# Fitting an antibody to a TipAS domain

A surface that mixes oily and charged side chains poses a double problem: a binder must cover the first without burying the second unpartnered. The target here was a TipAS antibiotic-recognition domain-containing protein from Paenibacillaceae, and its largely helical site set phenylalanines, methionines and leucines beside aspartates, a histidine and an arginine. All structures and binding effects described here were inferred by computation, not observed.

Target: MREQNEHLKQAYDFDLLESVQIDSEAMNEMASQAAVFMSEMGRALKAGVKHTDEHVFDAIRSHLAFLNQQGHSLSAADFALQTRFFLEDDFHLRMLEGQQTGLAYYLAAAADAYASS

Starting antibody Fv: VH: EVQLVESGGGLMRPGGSLKLSCAASGFTYKRDIESWVRQTPEKRLEWVAYIDPPLGMIYYADTEKGRFTISRDNAKNTLYLQLSSLKIEDTAMYYCVRLNFPPRLKFYWGQGTSVTVSS VL: DIKMTQSPSSMYASLGERVTFTCKASQDIDGSVSWFQQRPGKSPKTLIYRASNLEDGVPSRFSGSGSGQDYSLTISSLEYEDMGVYFCLQLYTELLTFGGGTKLELK

Structure prediction before any mutation:
Amino acid sequence: MREQNEHLKQAYDFDLLESVQIDSEAMNEMASQAAVFMSEMGRALKAGVKHTDEHVFDAIRSHLAFLNQQGHSLSAADFALQTRFFLEDDFHLRMLEGQQTGLAYYLAAAADAYASS
Amino acid sequence: EVQLVESGGGLMRPGGSLKLSCAASGFTYKRDIESWVRQTPEKRLEWVAYIDPPLGMIYYADTEKGRFTISRDNAKNTLYLQLSSLKIEDTAMYYCVRLNFPPRLKFYWGQGTSVTVSS
Amino acid sequence: DIKMTQSPSSMYASLGERVTFTCKASQDIDGSVSWFQQRPGKSPKTLIYRASNLEDGVPSRFSGSGSGQDYSLTISSLEYEDMGVYFCLQLYTELLTFGGGTKLELK
């Protein structure tokens, strides 16, 4: 377990903040998937990919499918609502904007568009 | 009504290990920030570790230096803290703290579980 | 890390007195501060969030203020049940940090 954790920590250093650690099977999978998803959204934004692009929707679909497999029962509408709350919650807004300028707004727009499709 | 119940504390010698548990019930939003906060005998509060599922982030206090591991069992809605290589200064009351949102971060504290490390 | 400095570490006050706790951040935290009360033998509970907003169920004698690096918690008229330790917490960065606390005792 800890040997695998150290390996995952090194493998994710270039995609994740230094403070992120992935340690248990269930938590490692969930945290790793969420971090990969947010990195994908940040890269898409940075590359100028439209928030309605099929690749963006595919990433959202995969993210929600993974969360539902883990028992979270998060609908597209629930996810859109969550991303809107990030715009209102100073803590999460600050964290997302620090990861990539405009990320919180891009994510909310993409989630809304996805829920409407 | 919401509830957080910690367990797993005890008396340990330096170098030992413990696994703390926090069972949560009554929360309707399942992607809250979930954390461990400890209070030393001098009554100082220190954030030990937390999970932020929406952001996919896990944070540890620098003072832990990789000795503690936070984890979660989604099916049991239970948060864990694995304490390893325990030191006397890890003696504290360990609280499970949940930052519930939306629409704002609202703090819910458990009653705490006591960890004593002495030689 | 952002350091939160609370002073004084302890104080004595009489019933009915106005009491003010202070908390200073090592940098501007844009009001990202919460205040907690811990009564003897109890878990902490939130009094104030985002510098000045009163948490649900907290008596109106409590209020918060401040900006930038300097924040205050005030009890307008001290009551017997207000004894305990008061903490501030910054939520400006991902490395959340508490102040050292101020213990309040009756004269």

Numbering runs sequentially along each chain. Antibody residues are labelled heavy or light; all others belong to the target.

Initially, heavy Leu55 and Phe101 flanked target His92, which hydrogen-bonded to heavy Asp52, while the light chain engaged Asp90 and Arg94. Each variant was compared with the parent, the best design up to that point.

## Variant 1

Heavy R31Y/P54A with light T93S raised predicted affinity. Heavy Arg31 in CDR-H1 had only grazed the target, whereas tyrosine lay against Leu74 and hydrogen-bonded to the His72 backbone, a plausible source of the gain. Heavy Ala54 kept proline's contact with Phe86 but not Gln82, and light Ser93 remained peripheral. The pose shifted, breaking the salt bridge between light Arg50 and Asp90. This variant became the parent.

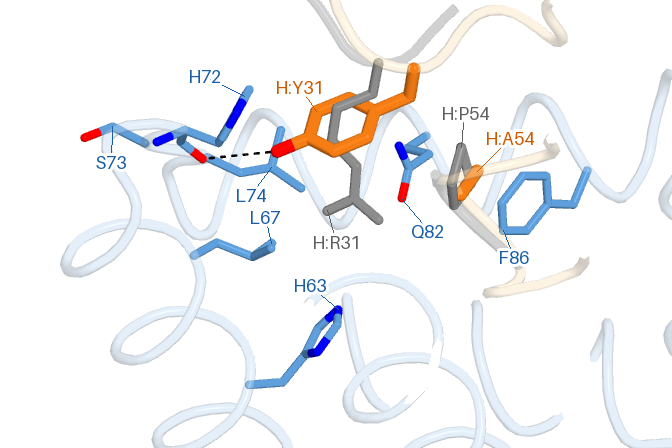
Heavy R31Y/P54A near target His72, Leu74, Gln82 and Phe86, with old side chains gray, new ones orange and target residues blue. Throughout, dashed lines are the polar contacts of just the one model drawn; the discussion ignores those that don't recur across predictions.

## Variant 2

The computed effect of heavy Y29N/G56L/N100D was unfavorable for binding. Heavy Leu56 in CDR-H2 reached Leu67, but shortening heavy Tyr29 removed a hydrogen bond to Gln82, and heavy position 100 made no lasting contact with either side chain. Heavy Tyr31 also slipped off Leu74. These losses may have outweighed the new packing, and the parent stayed.

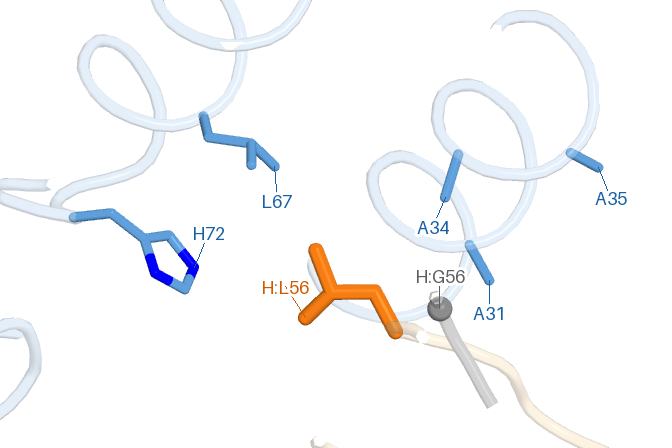
Heavy G56L near target Ala31, Ala34, Ala35 and Leu67.

## Variant 3

Per the model, heavy L55F/M57V with light S32Y probably lowered affinity sharply. Heavy Phe55 added Met38 and Met95 to leucine's partners, while heavy Val57 lost methionine's contact with Met95. Light Tyr32 replaced a hydrogen bond to Arg94 with packing against Asp90 and Arg94. The antibody adopted a different pose, suggesting that the original arrangement could not accommodate the larger rings.

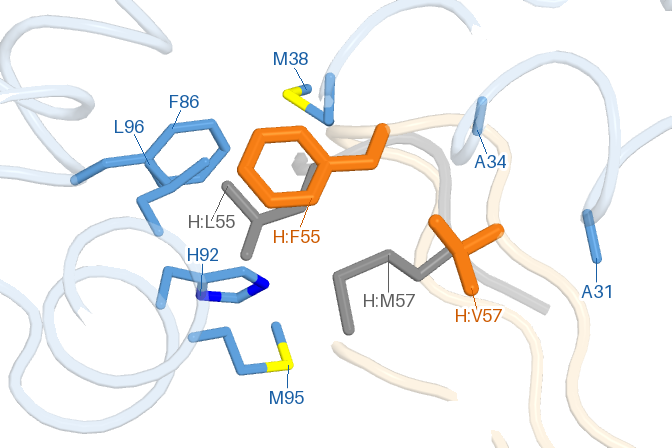
Heavy L55F/M57V near target Met38, Phe86, His92 and Met95, with the old binder laid onto the new pose.

## Variant 4

Heavy I33N/F101N with light S32W greatly weakened predicted binding. No reliable pose emerged. In the parent, heavy Ile33 covered Phe91 and His92, and heavy Phe101 in CDR-H3 covered Phe85, Phe86 and His92. Small polar amides would presumably suit those rings poorly, although replacing light Ser32 with bulky tryptophan could also have contributed.

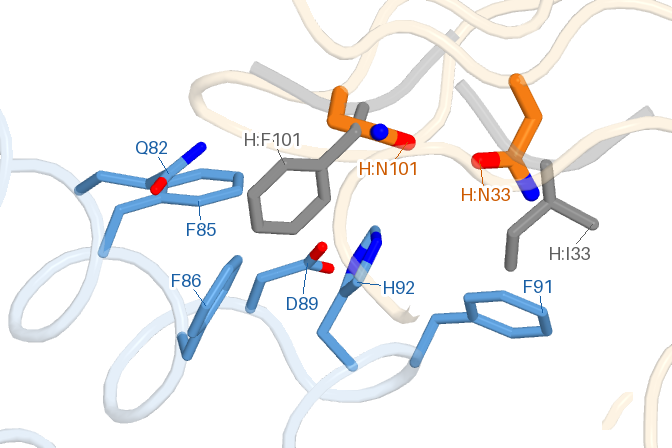
Heavy F101N/I33N near target Phe85, Phe86, Phe91 and His92.

## Variant 5

Heavy Y29N/P53L/G56L/M57S was computed to be strongly favorable. Heavy Leu56 packed against Ala34 and Leu67, filling space that glycine had left. Heavy Asn29, Leu53 and Ser57 made no stable contacts, giving up the Gln82 hydrogen bond and Met95 packing. As the pose shifted, heavy Tyr31 moved from Leu74 to Gln82 and Phe85, and heavy Ala54 also met Phe85.

Y29N and G56L had both appeared in variant 2, so their value apparently depended on the accompanying edits. This variant became the parent.

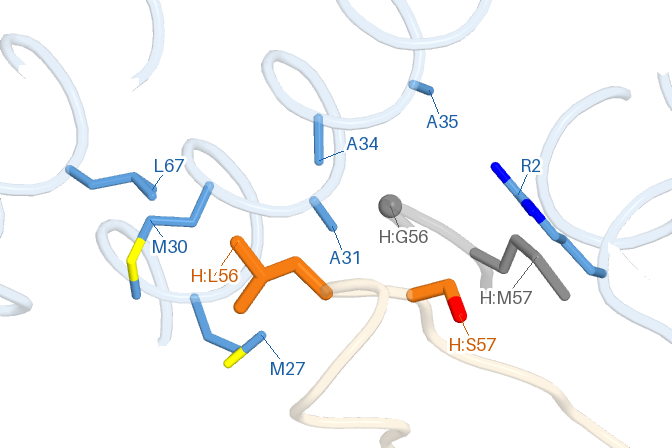
Heavy G56L/M57S near target Ala31, Ala34, Ala35 and Leu67.

## Variant 6

In the model, heavy Y31V with light S32Q/L95F probably reduced affinity. Heavy Val31 retained Phe85 but lost tyrosine's packing and backbone hydrogen bond with Gln82, as might be expected of a short side chain without a hydroxyl. Light Gln32 hydrogen-bonded to Asp90 instead of Arg94, and light position 95 stayed out of contact. A new salt bridge from light Arg50 to Asp89 did not rescue the variant.

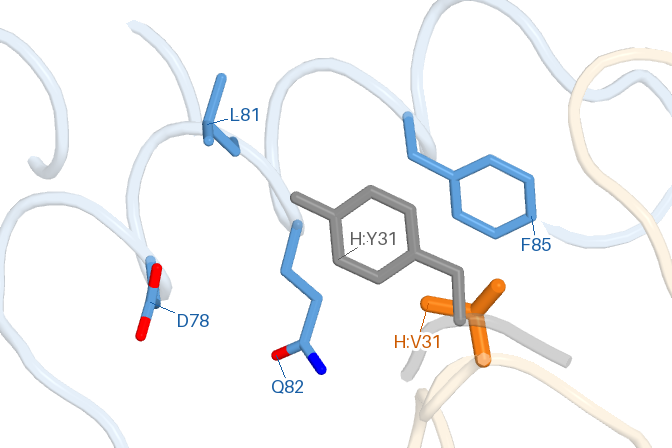
Heavy Y31V near target Gln82 and Phe85.

## Variant 7

Heavy Y50K/Y59F with light L95H cut predicted affinity substantially. The edited positions' own contacts did not explain this: heavy position 50 still just brushed Phe91, and the others remained uninvolved. Elsewhere, heavy Leu55 lost target Leu96 and light Leu96 lost Phe91, hinting at an indirect effect on how the loops were supported.

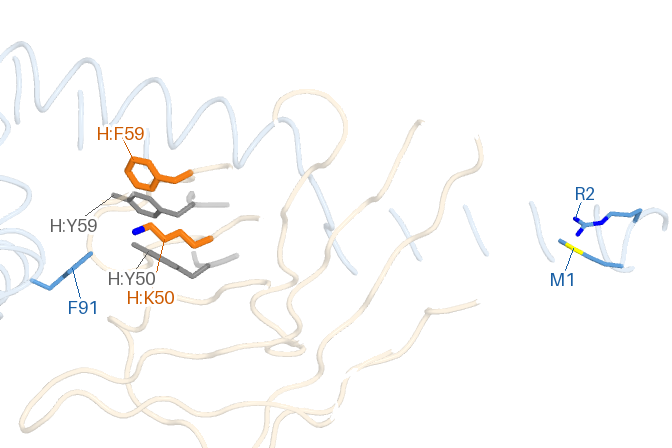
Heavy Y50K/Y59F, with target Met1, Arg2 and Phe91.

## Variant 8

The modelled effect of heavy Y31G/Y50F/S57E was strongly unfavorable. Glycine erased heavy Tyr31's contacts with Gln82 and Phe85, and heavy Ala54 left Phe85 too. Heavy Phe50 remained marginal, while heavy Glu57 only skimmed Met95 and Gln99. Uncovering Phe85 was a plausible cost, despite new packing on Met95 and Phe91 elsewhere.

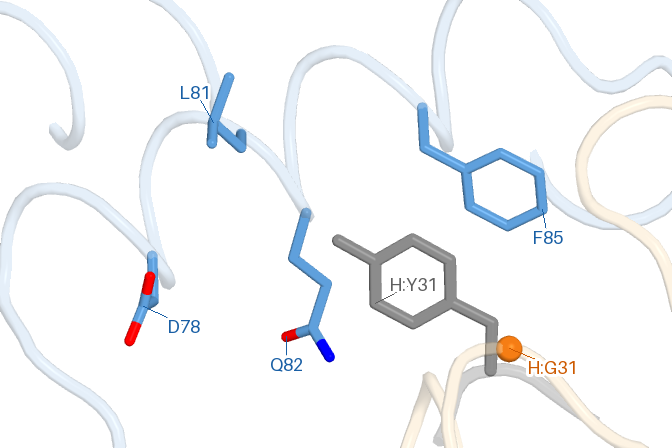
Heavy Y31G near target Gln82 and Phe85.

## Variant 9

According to the model, heavy L55D with light Y92E/L95Y probably weakened binding severely. The complex could not be placed with confidence. Heavy Leu55 had nestled among target Phe86, His92 and Leu96, where a carboxylate would be costly to strip of water. Light Tyr92 in CDR-L3 had packed against Arg94, and offering that arginine an opposite charge did not save the combination. Light Leu95 had made no steady contact.

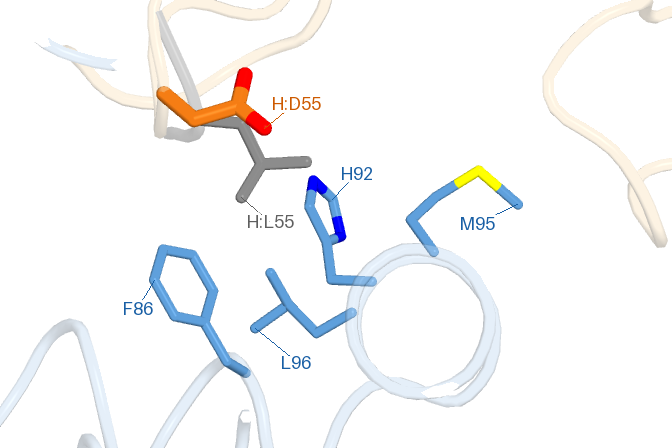
Heavy L55D near target Phe86, His92, Met95 and Leu96, with the variant laid onto the earlier design's pose.

## Variant 10

Heavy D32A with light I29V/E55D increased predicted affinity. None of these positions held a steady target contact before or after. Heavy Phe101 gained packing on Phe91, perhaps through a subtle loop adjustment, but the contacts offered no direct explanation. This variant became the parent.

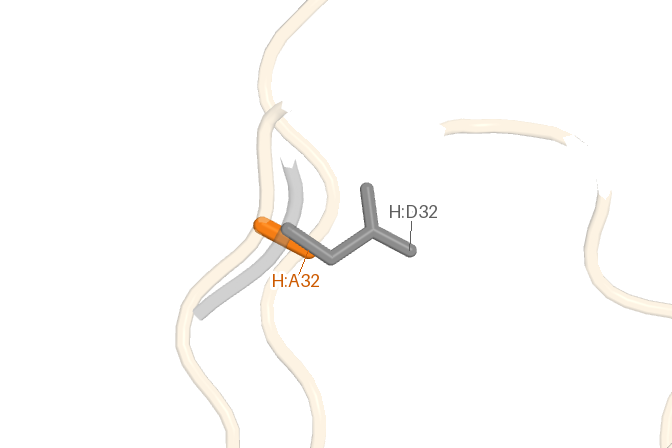
Heavy D32A, with no target residue close enough to be drawn.

## Variant 11

For heavy Y50H/L56A/I58T, the computed effect was unfavorable. Heavy Ala56 no longer reached Leu67, heavy Thr58 gave up isoleucine's packing on Met27 and Ala31, and heavy His50 lost a faint contact with Phe91. The smaller side chains at heavy 56 and 58 probably left this nonpolar patch less well covered.

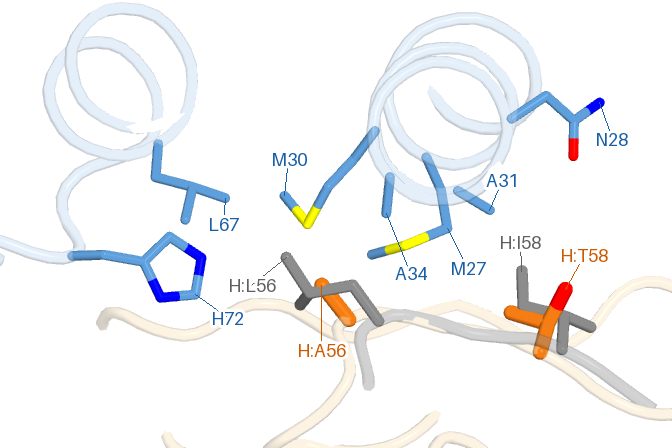
Heavy L56A/I58T near target Met27, Ala31, Ala34 and Leu67.

## Variant 12

Per the model, heavy L55W/F101V with light Y92D probably lowered affinity steeply. No dependable pose was found. Tryptophan may have overfilled heavy Leu55's pocket, while valine would struggle to span Phe85, Asp89, Phe91 and His92 as heavy Phe101 had. Light Tyr92's ring was also removed from Arg94, so no single edit could be blamed.

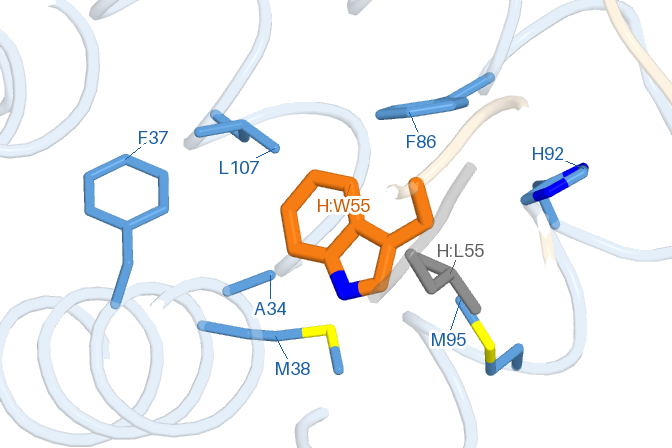
Heavy L55W near target Met38, Phe86, His92 and Met95.

## Variant 13

Heavy Y31L/Y50W/L55Y reduced predicted affinity by a wide margin. Heavy Leu31 preserved packing on Gln82 and Phe85, and heavy Trp50 gained packing on Phe91 and Met95. Heavy Tyr55 reached Met38 and hydrogen-bonded to Gln99, but lost His92. Heavy Ala54's backbone hydrogen bond to Gln82 also disappeared, suggesting that the added bulk displaced CDR-H2.

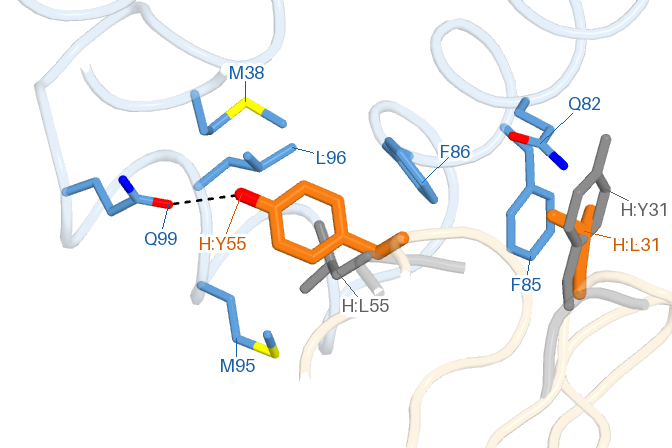
Heavy L55Y/Y31L near target Met38, Gln82, Phe85, Phe86 and Gln99.

## Variant 14

Heavy Y31F/A54F/S57L was modelled as highly unfavorable. Heavy Phe31 lay on Leu74 instead of Gln82 and Phe85. Heavy Phe54 traded alanine's Gln82 hydrogen bond and Phe85 contact for packing on Phe86 and His92, while heavy Leu57 stayed peripheral. The larger residue at heavy 54 may have forced the shift, which also separated heavy Phe101 from Phe91.

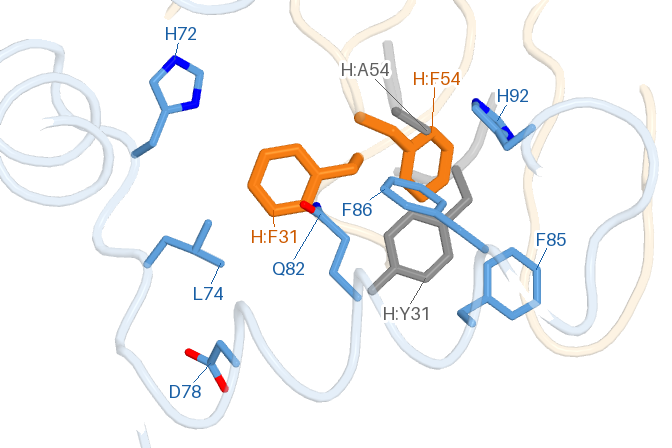
Heavy A54F/Y31F near target Leu74, Gln82, Phe85, Phe86 and His92.

## What this target wants

Variant 10 was the best design overall, carrying forward the edits of variants 1 and 5. It had a confidently modelled interface and far better predicted binding than the starting antibody.

Final sequence: VH: EVQLVESGGGLMRPGGSLKLSCAASGFTNKYAIESWVRQTPEKRLEWVAYIDLALLSIYYADTEKGRFTISRDNAKNTLYLQLSSLKIEDTAMYYCVRLNFPPRLKFYWGQGTSVTVSS VL: DIKMTQSPSSMYASLGERVTFTCKASQDVDGSVSWFQQRPGKSPKTLIYRASNLDDGVPSRFSGSGSGQDYSLTISSLEYEDMGVYFCLQLYSELLTFGGGTKLELK

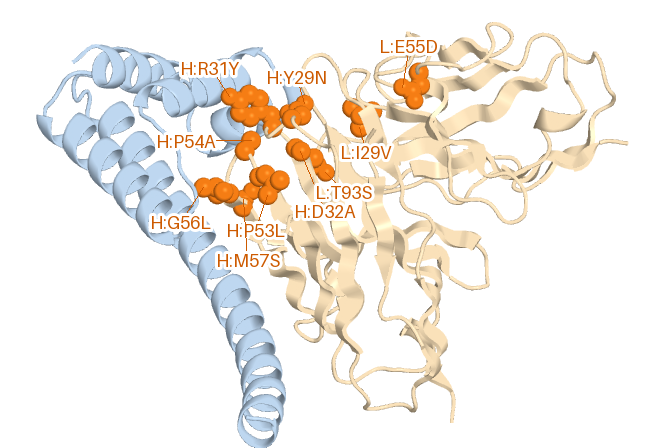
The whole final complex, with the target pale blue, the binder pale orange and side chains that differ from the start as orange spheres.

Because edits always came in groups, preferences at single positions remain inferences. The predictions favored a hydrophobic core fitted by size: heavy Leu55 among target Phe86, His92, Met95 and Leu96, aromatic heavy Phe101 across Phe85, Phe91 and His92, and heavy Ile33 on Phe91. Beside it, they favored tyrosine at heavy 31 and a small residue at heavy 54 against Gln82 and Phe85, with aliphatic heavy Leu56 and Ile58 covering Leu67, Met27 and Ala31.

Polar partners completed the interface. Heavy Asp52 hydrogen-bonded to His92, light Arg50 paired with Asp90, and the backbones of light Leu91 and Tyr92 held Arg94.

The predictions disfavored combinations that put rings or charge at heavy 55, shrank heavy 31, 56, 58 or 101, enlarged light 32, made light 92 acidic, or replaced heavy Tyr50. Added contacts counted for little when the modelled pose lost its existing fit.